# Reshaping a nanobody against GlpE

The surface this nanobody covers on GlpE, a thiosulfate sulfurtransferase from Alphaproteobacteria, consists of the end of a helix near the C-terminus, the loop that follows it, and part of a helix near the N-terminus.

Target sequence: MSNQVKFLEPIEVLKKIRTGSAYVVDVREPHEHAQSHIKNVPLMSLSKFNPKEIKPAENQLLILHCRSGHRCGIVSDQLIASGYKGLIYRMSGGLLAWEKAGLPLETNITN

Starting nanobody: QVQLVESGGGLAQAGGSLRLSCAASGRTSSINVMAWFRQPPGKEREFVAAGSRTVDYTYYADSVKGRFTISRDNAKNTVYLQMNSLKPEDTAVYYCAARSSYITTNPRLYDYWGQGTQVTVSS

A model of the two together, with the target as the first chain:
Amino acid sequence: MSNQVKFLEPIEVLKKIRTGSAYVVDVREPHEHAQSHIKNVPLMSLSKFNPKEIKPAENQLLILHCRSGHRCGIVSDQLIASGYKGLIYRMSGGLLAWEKAGLPLETNITN
Amino acid sequence: QVQLVESGGGLAQAGGSLRLSCAASGRTSSINVMAWFRQPPGKEREFVAAGSRTVDYTYYADSVKGRFTISRDNAKNTVYLQMNSLKPEDTAVYYCAARSSYITTNPRLYDYWGQGTQVTVSS
């Protein structure tokens, strides 16, 4: 486990989003995002992930999330391999943990 | 399995206040999110506010933020909506809704609904 990687619980991630302290990236795929997603969190799918697009402001934490947490490990490894030197936060338990906590999601289901 | 009963609706003047209650009964242990929706005359049902029991989190529609407050009494399985600074556009039937998962503004994803309580705000 790298010193560059830390974990945050879903409620902590939500608080950082609300205060503008978070640069959050959803690394899931487009069909997953279309079903449900965190409001105003951009999709940067693992399948097309480009480390050069990751540019958090100085006062922002870089936070990665996926469905269960696994893909964020892959993305964090890619970031480190590309030379990213900052701290990388992973949301513990992914969007599944977010859902269990009862936190808000936007949905595109119109039925 | 879960019944929701709203109360506290009525007539208010613009700038006034009302407090709505929603009492849940039945198998309430499966409920995590309780929410308020409203249906203005001639319009679709719209999200107002919700609370999560698991992390004690509250979420509001932009149109009511700062004016309405959702709270809960877990011992009574009751959620409240304190509505302050009421406006004529707040006139609607207010519905309590519940579900076991995340907060959403999509009413189709809520499993349990109350019968509704009328709120009318005069100018």
């Amino acid at each position: 486990m790298s010193n560059q990687v830390k974990f945050l619980e879903p409620i902590e991630v939500l608080k950082k989003i609300r205060t503008g302290s978070a640069y959050v990236v959803d690394v899931r795929e487009p069909h997953e995002h279309a079903q449900s997603h965190i409001k105003n969190v951009p999709l940067m799918s693992l399948s097309k992930f480009n480390p050069k697009e990751i540019k958090p402001a100085e006062n922002q934490l870089l936070i990665l999330h996926c469905r269960s947490g696994h893909r964020c490990g892959i993305v964090s490894d890619q970031l480190i391999a590309s030379g990213y030197k900052g701290l990388i936060y992973r949301m513990s338990g992914g969007l599944l943990a977010w859902e269990k906590a009862g936190l808000p999601l936007e949905t595109n289901i119109t039925n | 399995q879960v019944q929701l009963v709203e109360s506290g609706g009525g007539l208010a003047q613009a700038g006034g206040s009302l407090r709505l209650s929603c009492a849940a009964s039945g198998r309430t242990s499966s409920i995590n999110v309780m929410a308020w929706f409203r249906q203005p005359p001639g319009k679709e049902r719209e999200f107002v506010a919700a609370g999560s029991r698991t992390v004690d989190y509250t979420y509001y529609a932009d149109s009511v933020k700062g004016r309405f407050t959702i709270s809960r009494d877990n011992a009574k399985n009751t959620v409240y909506l304190q509505m302050n600074s009421l406006k004529p556009e707040d006139t609607a039937v207010y519905y309590c809704a519940a579900r076991s998962s995340y907060i959403t503004t999509n009413p189709r994803l809520y499993d349990y609904w109350g019968q509704g309580t009328q709120v009318t705000v005069s100018s």

None of these nanobodies has been made or assayed, and every structure and outcome is computed. Numbering runs sequentially along each chain, not by an antibody scheme. Each step makes substitutions in the incumbent, the best design so far, and is compared with it.

## S52->W and N106->R

In the binder's CDR2, S52 hydrogen-bonds to the backbone of target A101 and rests on G102. In CDR3, N106 hydrogen-bonds to target T107. Is there room for larger side chains?

The result is a large predicted loss, with no reliable binding pose. A serine this close to the target's backbone may leave little space for tryptophan, though arginine could share the blame.

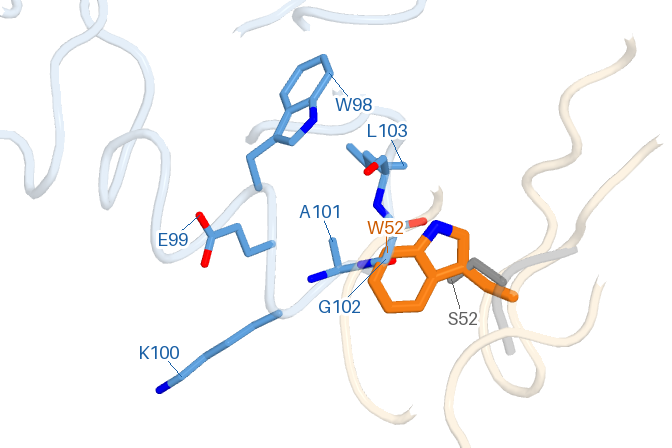
S52->W, overlaid on the incumbent's pose near target A101 and G102, with the old side chain gray, the new one orange and target residues blue. Each close-up shows one of several predicted models, with close polar atoms joined by dashes; the text counts only contacts that most of the models share.

## T104->F and R108->K

Both binder residues lie in CDR3, where T104 grazes target L105 and T107, and R108 grazes T110 and N111. Are such peripheral positions free to change?

The pair brings a large predicted loss, and the complex cannot be placed with confidence. Such faint contacts do not explain it.

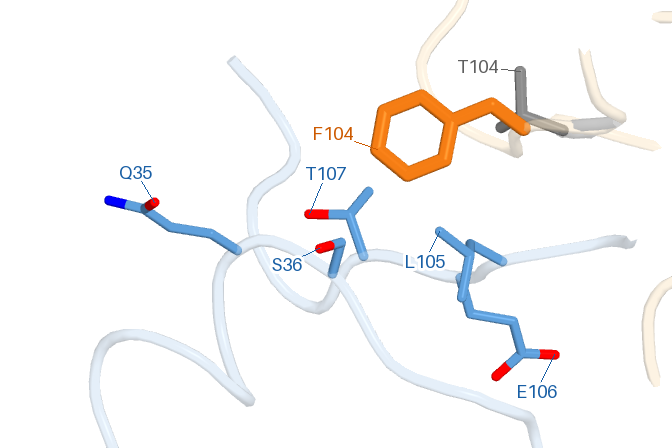
T104->F beside target S36, L105 and T107.

## T104->K and L109->R

Binder T104 skims target L105 and T107, while L109, also in CDR3, leans on T107. What do two positive charges do here?

They cause a large predicted loss and leave the pose uncertain. Losing leucine's nonpolar contact may matter, as may a longer side chain at 104.

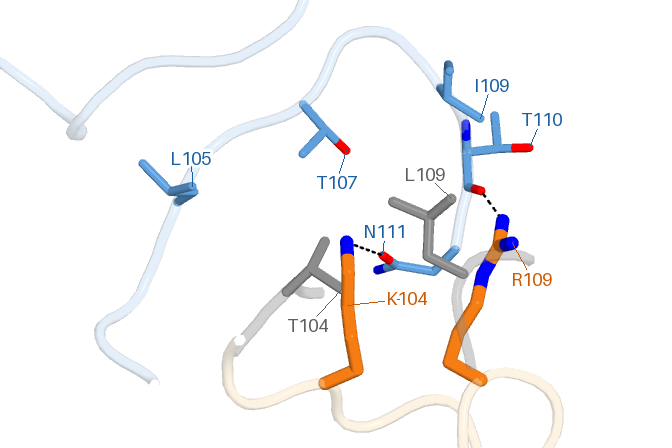
T104->K and L109->R near target L105, T107 and I109.

## T54->D and R108->W

The binder's CDR2 residue T54 sits against target A101, and R108 brushes T110 and N111. Could aspartate profit from the nearby target K100?

The predicted loss is large. D54 only grazes K100 and A101, and W108 finds no lasting contact. A carboxylate probably suits alanine's methyl group poorly, although its effect cannot be separated from the tryptophan's.

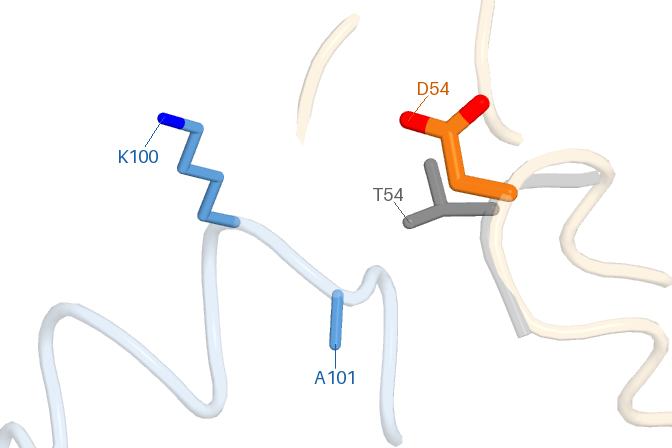
T54->D next to target K100 and A101.

## T54->M and Y59->I

Binder T54 contacts target A101, and Y59, further along CDR2, lies against P104. How do two nonpolar replacements fare?

Predicted binding is essentially unchanged, so the incumbent stays. M54 keeps the A101 contact, I59 loses hold of the target, and binder V33 now meets target G102. Both substitutions may be harmless, or their effects may cancel.

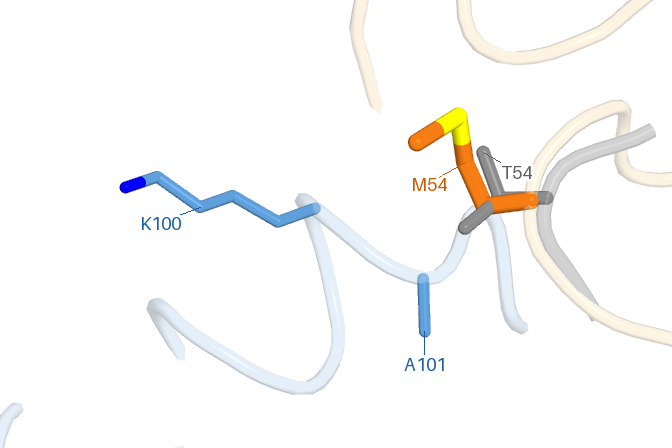
T54->M with target K100 and A101.

## S52->N and Y102->H

Binder S52 bonds to the backbone of target A101, while Y102 in CDR3 spreads across target E99, L105 and T107. Can another polar residue and another ring stand in?

A large predicted loss follows, without a trustworthy pose. Asparagine may be too long to reproduce serine's bond, and histidine offers less surface than tyrosine.

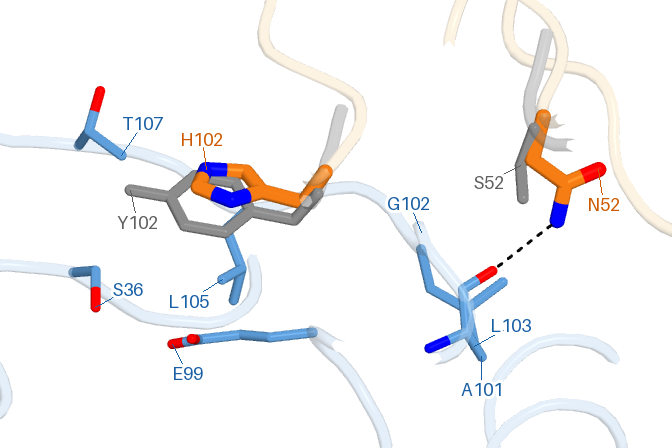
S52->N and Y102->H among target E99, A101, G102, L105 and T107.

## N32->W and V55->W

N32 in the binder's CDR1 lightly touches target K100, A101 and G102, and V55 in CDR2 rests on A101. Would two tryptophans cover this helix end better?

They produce a large predicted loss, and no convincing complex emerges. Alanine and glycine form a low surface that two bulky rings may struggle to approach together.

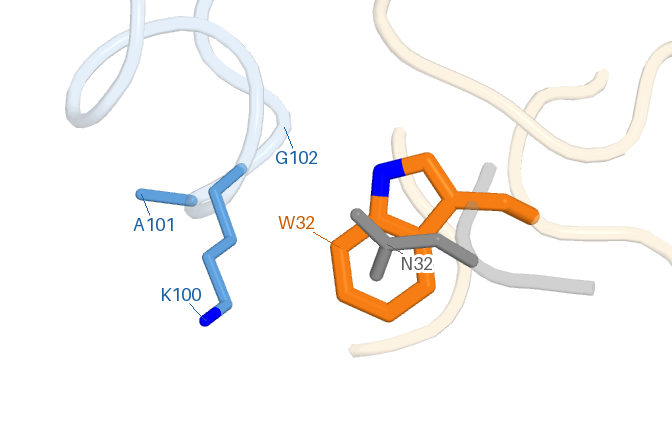
N32->W facing target K100, A101 and G102.

## S52->W and Y102->L

Binder S52 holds target A101 and G102, and Y102 covers E99, L105 and T107. What happens when one grows and the other shrinks?

Here too the predicted loss is large and the pose unresolved. Crowding at 52 would fit, but leucine also gives up tyrosine's broad face.

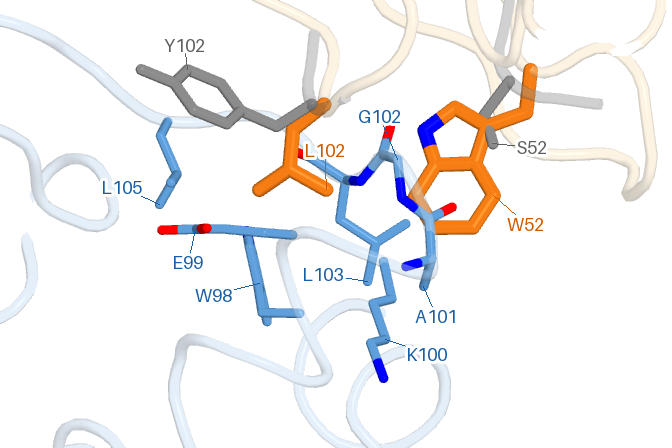
S52->W and Y102->L, overlaid on the incumbent's pose near target E99, A101, G102 and L105.

## Y102->H and N106->D

Binder Y102 lies over target E99, L105 and T107, and N106 hydrogen-bonds to T107. Can replacements of similar shape preserve this arrangement?

The outcome is a large predicted loss. H102 keeps L105 and bonds to T107 but leaves E99, while D106 merely grazes target I109. Binder N32 gains a bond to the E99 backbone, and binder L109 meets target I109. However, binder Y59 leaves P104, and binder I103 loses its backbone hydrogen bond with target L103. That pairing may be worth more than the added contacts.

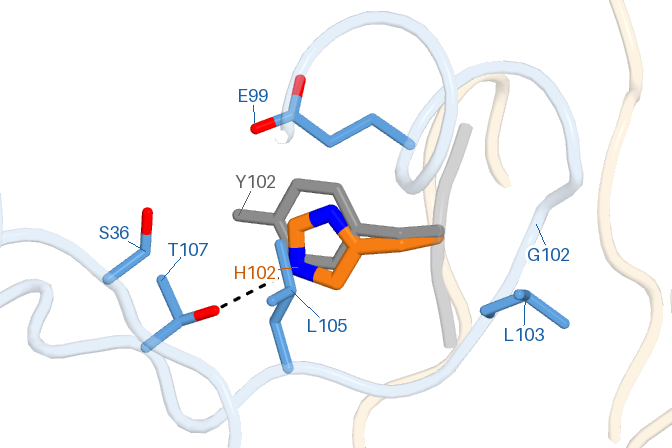
Y102->H near target E99, L105 and T107.

## S101->K and R108->E

In the binder's CDR3, S101 just reaches target E99 and G102, and R108 skims T110 and N111. Will lysine pair with the glutamate?

This step gives a predicted loss of moderate size. K101 still only brushes E99 and G102, and E108 brushes T110. Binder Y102 gains contact with target G102, but binder I103 again loses its backbone bond to target L103, suggesting an unfavorable shift of CDR3.

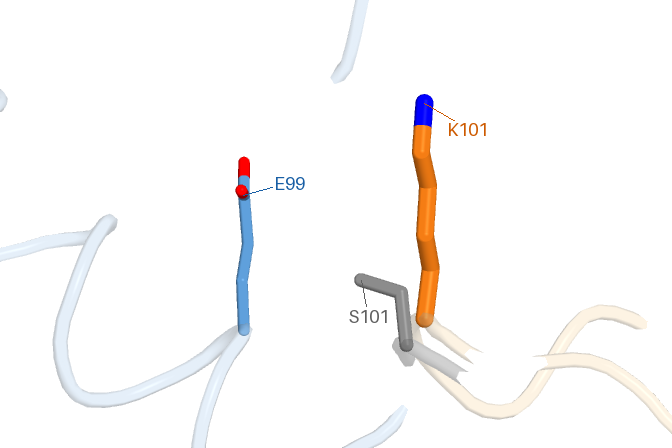
S101->K beside target E99.

## V55->N and N106->I

Binder V55 makes a nonpolar contact with target A101, and N106 a hydrogen bond with T107. Can they trade characters?

The trade ends in a large predicted loss, with no dependable pose. Isoleucine's side chain cannot hydrogen-bond, and asparagine puts an amide on a nonpolar patch, so either could be responsible.

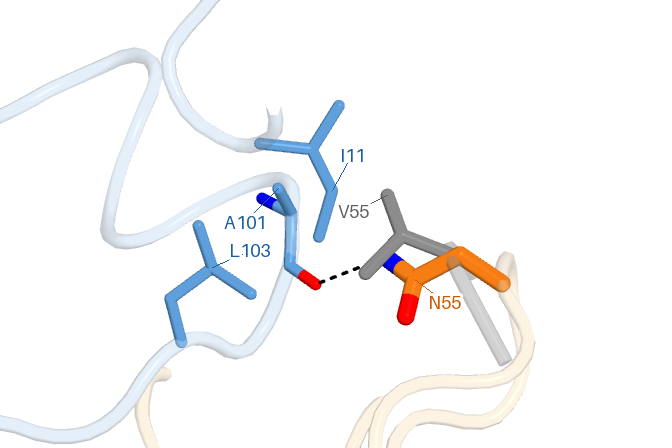
V55->N near target I11, A101 and L103.

## Y57->T and R108->K

Y57 in the binder's CDR2 covers target I11, L14, L103 and P104, while R108 lightly contacts T110 and N111. Will shorter side chains suffice?

The predicted loss is large, and the binder has no clear placement. Threonine is probably too small to span that hydrophobic patch, though R108->K also featured in an earlier loss.

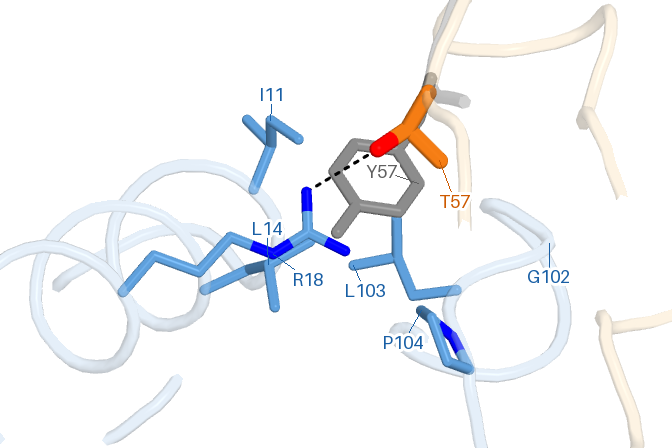
Y57->T over target I11, L14, L103 and P104.

## S52->N and R108->S

Binder S52 bonds to target A101 and touches G102, and R108 sits loosely by T110 and N111. Are two modest polar residues tolerated?

Another large predicted loss results, again without a firm pose. Every replacement of S52 has accompanied a loss, which fits a tight site. The same pattern holds for R108, whose sparse contacts offer no explanation.

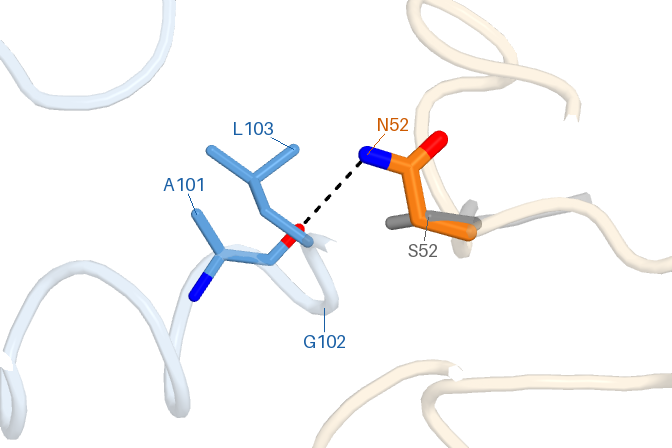
S52->N against target A101, G102 and L103.

## T54->M and Y57->W

Binder T54 rests on target A101, and Y57 on I11, L14, L103 and P104. Does more nonpolar bulk suit these spots?

The pair yields a predicted gain and becomes the incumbent. M54 stays on A101, and binder V33 picks up G102. W57 keeps target I11, L14 and L103, exchanging P104 for R18. Its larger ring plausibly covers the helix better. T54->M appeared earlier in a neutral pair, which points toward tryptophan without isolating it.

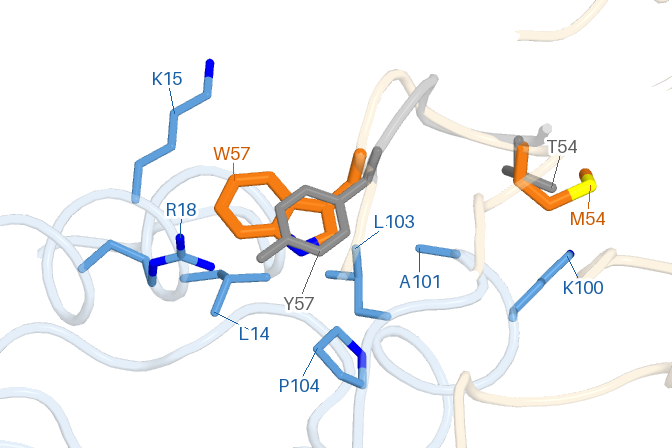
T54->M and Y57->W with target L14, R18, A101 and L103.

## M54->V and I103->L

Binder M54 now lies on target A101. In CDR3, binder I103 touches target G102 and P104 and forms backbone hydrogen bonds with target L103 and L105. What does reshaping these hydrophobic side chains do?

It brings a predicted gain, and both substitutions are carried forward. V54 retains A101. Binder L103 keeps both backbone pairings and the P104 contact, and its side chain meets target L103 in place of G102. Elsewhere, binder N32 trades a bond to the K100 backbone for packing against that residue, binder Y102 leaves T107, and binder N106 loses a bond to the backbone of target I109. A snugger nonpolar fit may outweigh these lost contacts, though neither substitution can be credited alone.

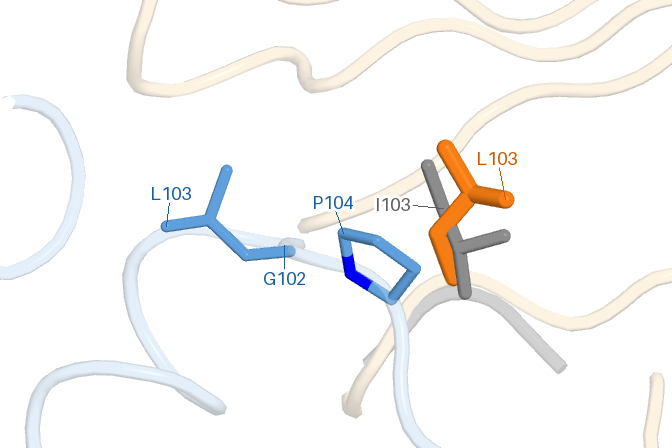
I103->L alongside target G102, L103 and P104.

## V33->W and D56->E

V33 in the binder's CDR1 sits on target G102, while D56 in CDR2 has no persistent target contact. Can both be lengthened?

Lengthening them gives a large predicted loss and no credible pose. Glycine lets a partner come very close, so tryptophan may not fit where valine does, although glutamate cannot be cleared.

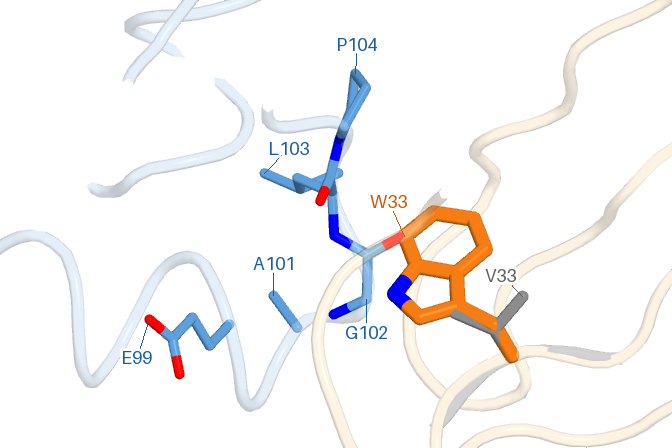
V33->W, overlaid on the incumbent's pose near target A101, G102 and L103.

## What GlpE asks of a binder

The best design carries T54->V, Y57->W and I103->L. It is a predicted gain over the start, with a moderately confident modelled interface.

Final nanobody: QVQLVESGGGLAQAGGSLRLSCAASGRTSSINVMAWFRQPPGKEREFVAAGSRVVDWTYYADSVKGRFTISRDNAKNTVYLQMNSLKPEDTAVYYCAARSSYLTTNPRLYDYWGQGTQVTVSS

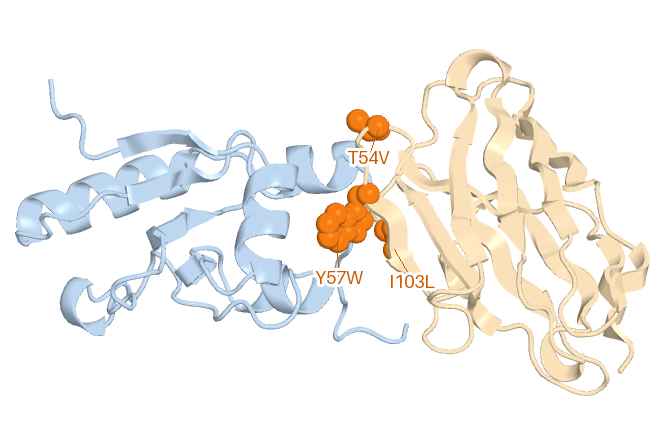
The final complex, with the target pale blue, the binder pale orange and the side chains changed from the start as orange spheres.

The predictions favor a large aromatic at binder position 57, covering target I11, L14, R18 and L103. They favor leucine at binder 103, pairing its backbone with target L103 and L105, and tyrosine at binder 102, lying across target S36, E99 and L105. Around target A101 and G102 they favor compact binder residues: serine at 52 for its bond to the A101 backbone, and valines at 33, 54 and 55. Binder N32 completes the site by bonding to the E99 backbone and resting on K100.

The predictions disfavor bulk at binder 32, 33, 52 and 55, charge at 54, a small residue at 57, and changes that disturb CDR3's backbone pairing. Replacing binder T104, N106 or R108 also accompanied losses every time, so a light contact does not guarantee a free position. Because all substitutions came in pairs, these preferences remain inferences.